# Redesigning a minibinder against a HigA family antidote protein

The surface our binder covers has two parts: an extended loop near the target's amino terminus, and a group of helices where hydrophobic side chains lie among charged ones. The target is a HigA family addiction module antidote protein from Bacteroidota.

Here is the target sequence: MADYKVVNSRGKEIYTDVNLHPGEILQMELAARNIKKAECAELLGIKPGHFSELLHGKRHVSAATAIRLQKLLGISAEYWMRIQVYHDLFIERNKKSEAA

And here is the starting binder, 92 residues long: SEEEAEELEEEIEEILEAVYRQMKALLPSSSMKDEVKEMQAMLARYMKYYAKEAKKSGPGSKASIKARAKFRKYLKFMLSMLKYLQREAAAQ

Predicted starting complex, target first:
Amino acid sequence: MADYKVVNSRGKEIYTDVNLHPGEILQMELAARNIKKAECAELLGIKPGHFSELLHGKRHVSAATAIRLQKLLGISAEYWMRIQVYHDLFIERNKKSEAA
Amino acid sequence: SEEEAEELEEEIEEILEAVYRQMKALLPSSSMKDEVKEMQAMLARYMKYYAKEAKKSGPGSKASIKARAKFRKYLKFMLSMLKYLQREAAAQ
Repeated sequence: MADYKVVNSRGKEIYTDVNLHPGEILQMELAARNIKKAECAELLGIKPGHFSELLHGKRHVSAATAIRLQKLLGISAEYWMRIQVYHDLFIERNKKSEAA
Repeated sequence: SEEEAEELEEEIEEILEAVYRQMKALLPSSSMKDEVKEMQAMLARYMKYYAKEAKKSGPGSKASIKARAKFRKYLKFMLSMLKYLQREAAAQ
């Protein structure tokens, strides 16, 4: 599809207007790897309350945290930051639509 | 219910097919190769995990449907990211 429309086998468009905060991805990684949240917070050097805010989308992933996540999980810091950027833009676009 | 689980599974299969197609389209690009391989590893990990979670209880159980719905949400997110990567590759 020339403009990035994705269709199923029947030619119907698959809508991908889903947004995930990087914290939601981190929760999935922890669950899939059987890593406890408290353990991850300790290894990242993040206070439990701040880590909880991160996992629940209340706190940004900083570049420093993204680098630590790369060291811990092997997932590039650039990937975490890209998710953060996509999430922030998605939120802002929906605010303008709601305000209209 | 078993009907909800079946509908979810059909939708997941459709989205997963689209995800694989988009990943294959991006793999020849040297500029996106590492990012796509990273996404492939994550996908494999989540497929194994969510398949296991879905088997822990009956196929129509609330827990099984919840696991499938979460995996579906992730797959839709992957498509969004793959569309974004496609734009970056085209812009270069």

Every structure and every effect on binding described here is a computational prediction, not a measurement.

At the start, the binder's first helix meets the target loop around Val7 to Arg10. Its second helix lies against target residues Met28 to Arg33 and also reaches Ile75, Ser76 and Tyr79. Its third helix touches both the loop and the helices. Each trial alters the best design so far, which we call the parent sequence.

Trial 1. Glu17→Met, in the first helix, is computed to be neutral. The glutamate only grazes target Ser9, and the methionine finds no lasting partner, so this position seems to contribute little. The parent sequence stays as it is.

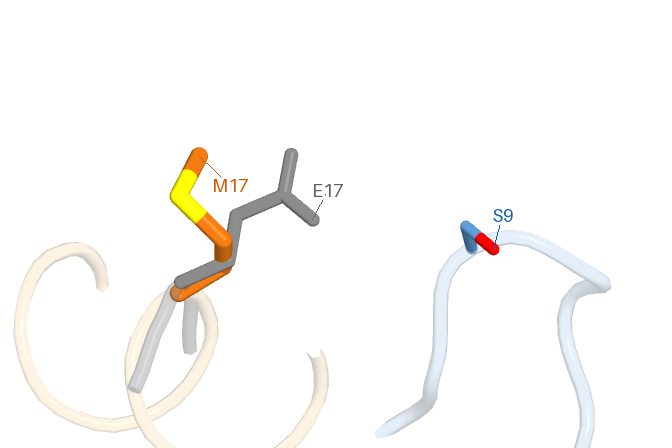
Glu17→Met is shown near target Ser9, with the old side chain in gray, the new one in orange and the target's residues in blue. Throughout, dashed lines are the polar contacts of just the one model drawn; the discussion ignores those that don't recur across predictions.

Trial 2. Met81→Gln, in the third helix, is expected to enhance affinity greatly. The methionine rests against target Arg82 and Tyr86, whereas the glutamine hydrogen-bonds to Arg82 and lies against Ile83. The likely advantage is that an amide of similar reach gives the arginine a polar partner. Although binder Lys73 loses its salt bridge to target Glu24, Gln81 is carried forward.

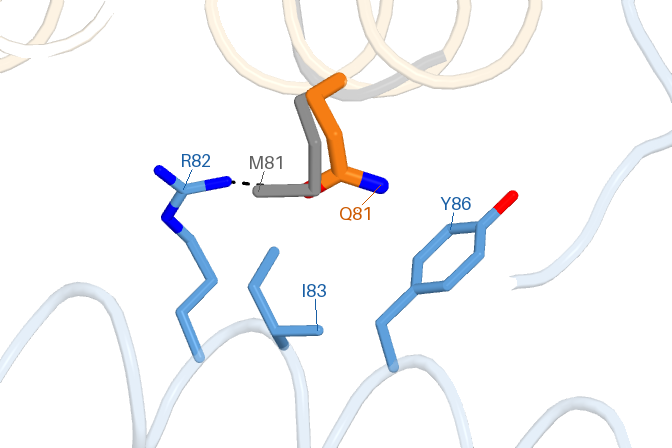
Met81→Gln is shown with target Arg82, Ile83 and Tyr86.

Trial 3. Tyr46→Leu/Gln81→Met underperforms in silico. In the second helix, leucine keeps the tyrosine's contact with target Met28 and Glu29, but loses Ala32 and the hydrogen bond to Glu29. Methionine likewise gives up the hydrogen bond to target Arg82. The previous trial makes that reversal a likely cause, though we cannot separate out the leucine's effect. Neither change is kept.

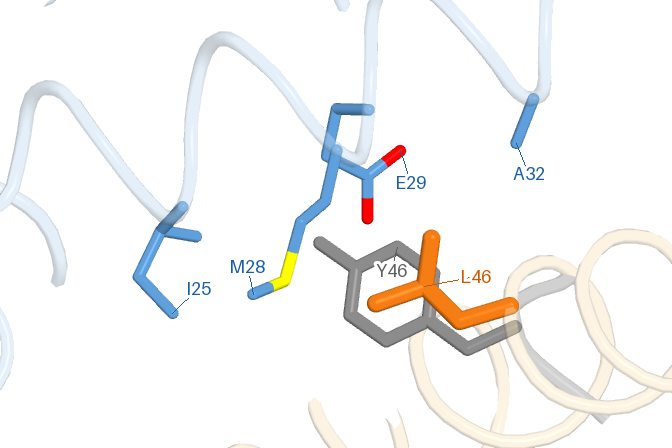
Tyr46→Leu is shown with target Ile25, Met28, Glu29 and Ala32.

Trial 4. Glu14→Asp/Arg87→Asp leaves predicted affinity about where it was. In the first helix, the shorter acid still hydrogen-bonds to target Asn8. In the third, the arginine leans on target Tyr4, while its replacement only brushes Met1 and Tyr4. Binder Lys83 and Gln86 also lose loop contacts, which suggests a forgiving edge of the interface. We keep the parent sequence.

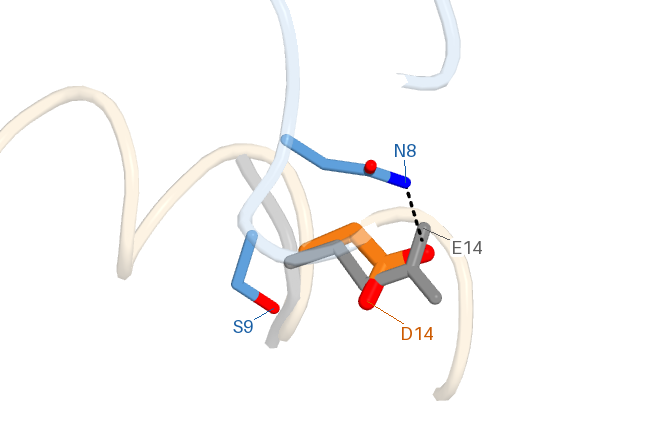
Glu14→Asp appears beside target Asn8 and Ser9.

Trial 5. Lys83→Met, in the third helix, is neither favored nor disfavored by the calculation. Lysine touches target Val6 and hydrogen-bonds to Thr16. Methionine keeps Val6 and trades the hydrogen bond for contact with target Tyr4, plausibly an even exchange. The change is set aside.

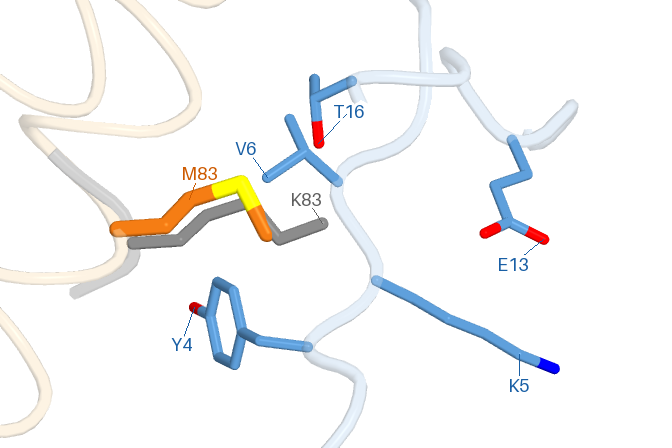
Lys83→Met is shown with target residues including Tyr4, Val6 and Thr16.

Trial 6. Arg87→Asp, now alone, performs on a par with the parent sequence in silico. Packing against target Tyr4 dwindles to a glancing touch on Ala2 and Tyr4, and binder Lys83 loses its hydrogen bond to target Thr16. Apparently neither length nor positive charge is essential here. Arg87 stays.

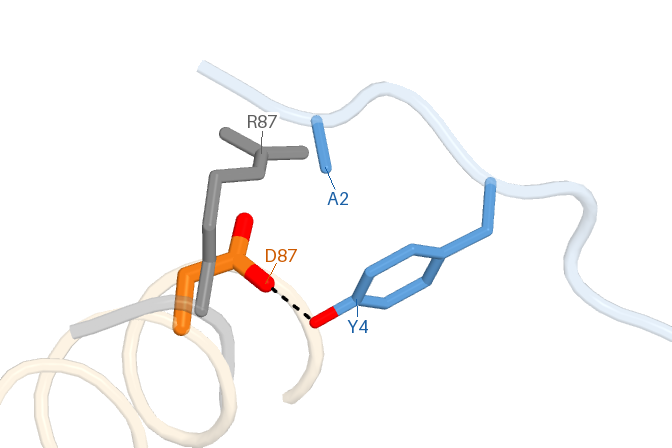
Arg87→Asp appears beside target Ala2 and Tyr4.

Trial 7. Tyr46→Gln/Lys76→Leu is predicted to stabilize the complex. Glutamine lets go of target Ala32, but preserves the packing against Met28 and the hydrogen bond to Glu29, and adds a hydrogen bond to the Met28 backbone. In the third helix, leucine sits against target Val18 as the lysine did, probably a better match for that nonpolar side chain. Binder Lys70 also replaces binder Tyr50 against target Met28. Either change could be responsible, and both enter the parent sequence.

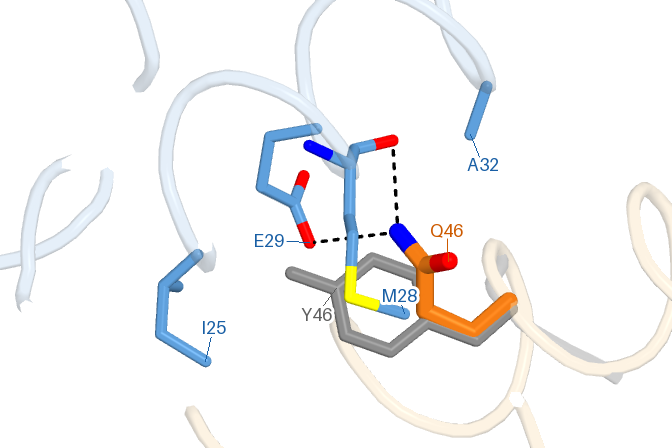
Tyr46→Gln is shown with target Ile25, Met28, Glu29 and Ala32.

Trial 8. Gln22→Trp/Met42→Trp is expected to reduce affinity sharply. In the first helix, Trp22 keeps the contact with target Val6 and adds Tyr4. In the second, Trp42 meets target Ile75 and Tyr79 just as methionine does, while binder Glu38 loses its packing against target Ser76. These contacts hardly explain so large an effect. The bulky rings may crowd the interface or the binder's own helices, but we cannot blame either alone. Both are dropped.

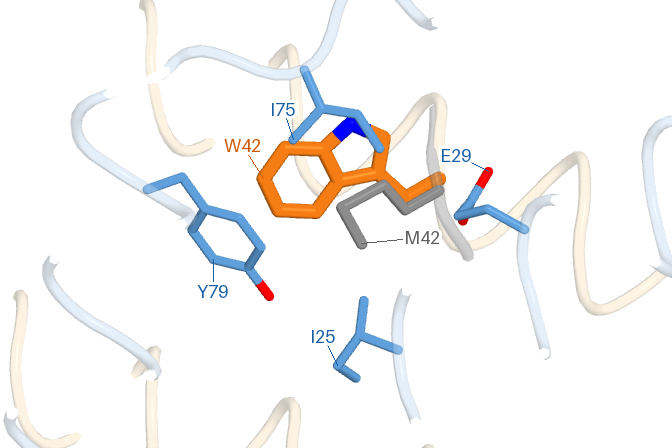
Met42→Trp is shown with target Ile25, Glu29, Ile75 and Tyr79.

Trial 9. Gln86→Met makes no appreciable difference to computed affinity. Both side chains lie against target Tyr4 from the end of the third helix, so that contact seems indifferent to the amide. The parent sequence is unchanged.

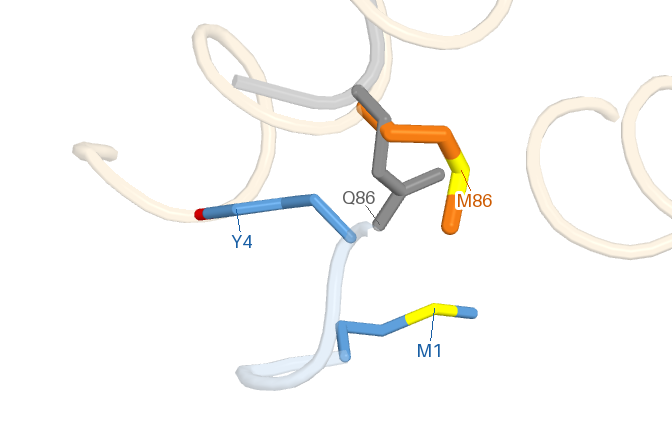
Gln86→Met appears beside target Met1 and Tyr4.

Trial 10. Gln22→Met/Glu38→Phe comes out even in the calculation. Binder position 22 touches target Val6 either way. In the second helix, phenylalanine keeps the glutamate's packing against target Ile75 and Ser76 and adds Tyr79, but forfeits the hydrogen bonds to the serine's side chain and backbone. New packing may offset lost polar contacts. Neither change is adopted.

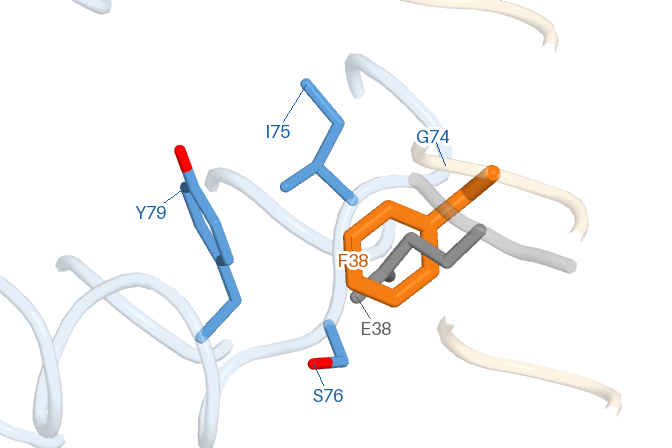
Glu38→Phe is shown with target Gly74, Ile75, Ser76 and Tyr79.

Trial 11. With Tyr49→Trp/Lys70→Leu, the predicted stability of the complex holds steady. The larger ring in the second helix covers the same target residues, Ala31 and Ala32, and leucine in the third takes over the lysine's contact with target Met28. Binder Glu35 loses its salt bridge to target Arg82. The added nonpolar surface reaches no new partner, and we leave both changes behind.

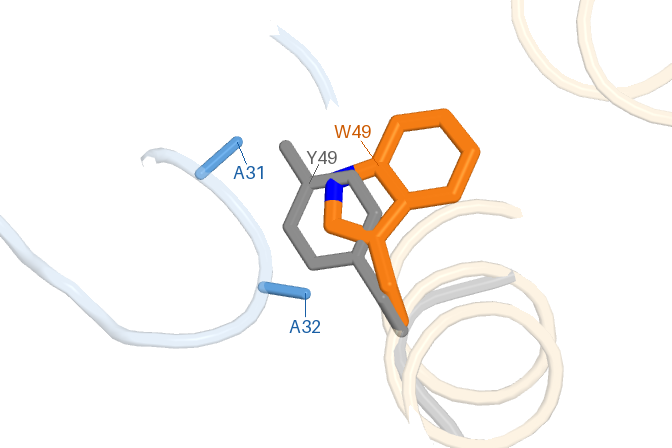
Tyr49→Trp appears beside target Ala31 and Ala32.

Trial 12. Glu14→Asp, this time by itself, is computed to be neutral. In the current parent sequence, the glutamate touches target Asn8 and forms a salt bridge with Arg10. Aspartate does both as well, so either length of acid appears to serve. Glu14 remains.

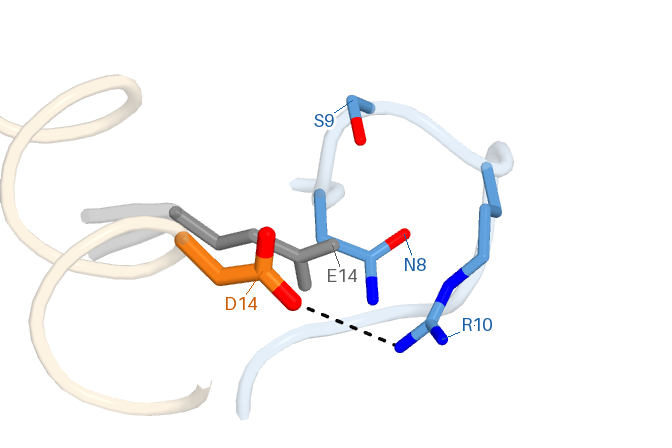
Glu14→Asp is shown with target Asn8, Ser9 and Arg10.

Trial 13. Gln81→Val is disfavored by the calculation. The short, nonpolar side chain cannot hydrogen-bond to target Arg82 and scarcely reaches Ile83, so both of the glutamine's roles suffer. Binder Ser80 gains packing and a hydrogen bond with target Tyr86, apparently too little to compensate. We keep Gln81.

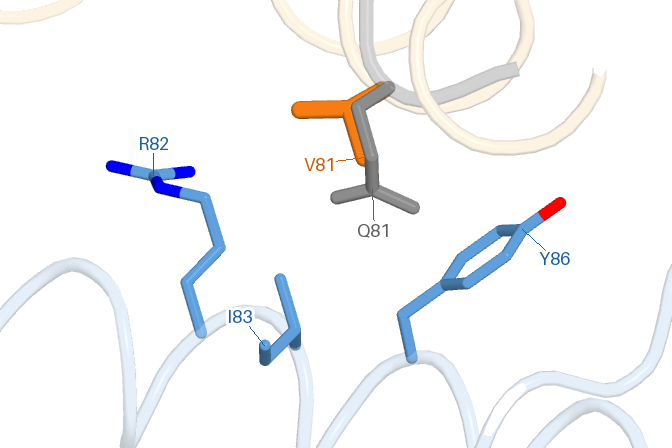
Gln81→Val is shown with target Arg82, Ile83 and Tyr86.

Trial 14. Lys83→Met, tried on the newer parent sequence, again has little effect on expected affinity. Methionine lies along target Tyr4, Val6 and Thr16, where lysine offers contact with Val6 and a hydrogen bond to Thr16. Broader packing seems to balance the lost bond, and the lysine stays.

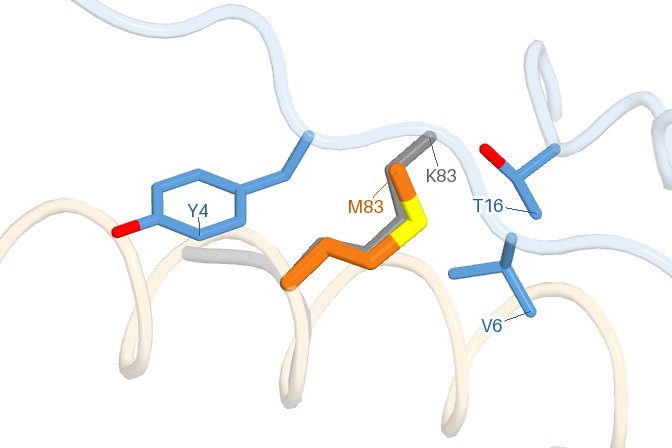
Lys83→Met appears beside target Tyr4, Val6 and Thr16.

Trial 15. Leu85→Met, in the third helix, roughly matches the parent sequence in silico. Leucine rests against target Arg82, while methionine only skims it, and binder Tyr84 loses its contact with that arginine too. This packing may therefore matter little. The change is not retained.

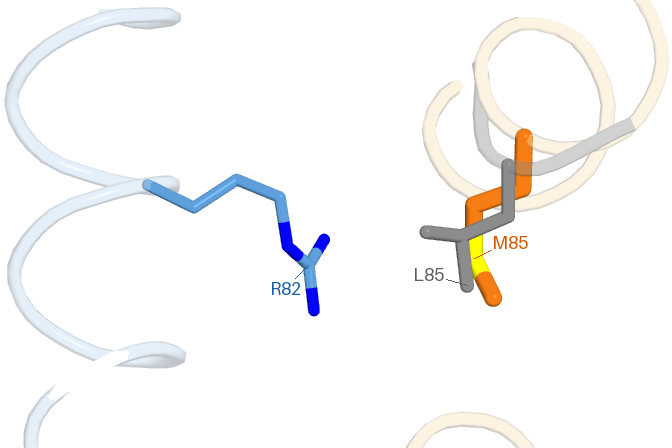
Leu85→Met is shown with target Arg82.

Trial 16. Gln81→Ile is predicted to destabilize the complex. Isoleucine settles against target Tyr86, giving up the contact with Ile83 and the hydrogen bond to Arg82. Methionine, valine and isoleucine differ in size and shape, yet all lack that bond and the snug contact with Ile83, which probably explains why all trail glutamine. The parent sequence stands.

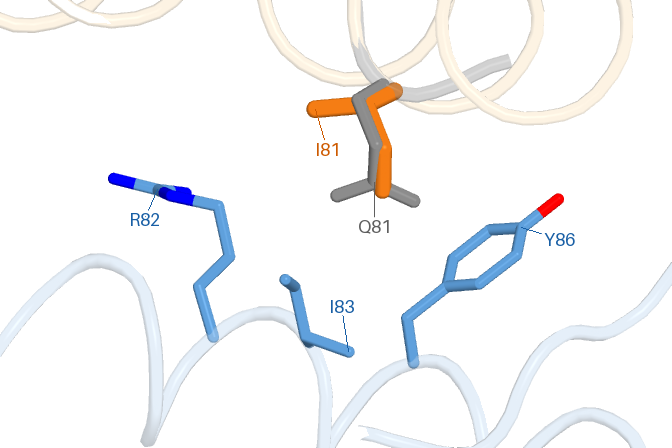
Gln81→Ile is shown with target Arg82, Ile83 and Tyr86.

The best design overall carries Tyr46→Gln/Lys76→Leu/Met81→Gln. It far outperforms the starting design in silico, and its interface is modelled with confidence.

Here is its sequence: SEEEAEELEEEIEEILEAVYRQMKALLPSSSMKDEVKEMQAMLARQMKYYAKEAKKSGPGSKASIKARAKFRKYLLFMLSQLKYLQREAAAQ

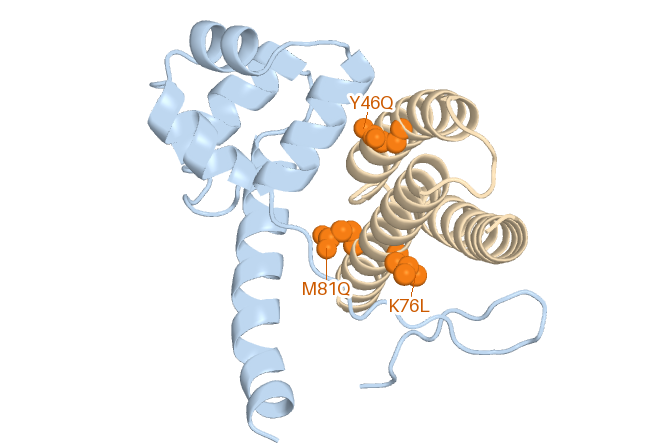
The whole final complex is shown with the target in pale blue, the binder in pale orange and the side chains that differ from the start as orange spheres.

So what does this target want from a binder? Most clearly, the predictions favor glutamine at binder position 81, where it can hydrogen-bond to target Arg82 while lying against Ile83. They also favor, as a pair, glutamine at binder position 46, bonding to target Glu29 and the Met28 backbone, and leucine at binder position 76, against target Val18.

Around these, the model retains a hydrophobic center. Binder Phe77 meets target Val18, Leu20, Ile25, Ile83 and Tyr86, binder Tyr74 meets target Ile25 and Met28, and binder Leu79 meets target Val6, Ile14 and Thr16. No trial varies these three, so their importance is inferred from the structure alone. Binder Met42 extends this nonpolar contact to target Ile75 and Tyr79.

The predictions are tolerant of either acid at binder position 14, and of the changes tried at 17, 83, 85, 86 and 87, where extra hydrophobicity or a different charge brings no clear gain. They argue against methionine, valine or isoleucine at 81, and against tryptophans at 22 and 42 together. On this surface, they favor side chains of moderate size that pack against the target while giving its polar groups a partner.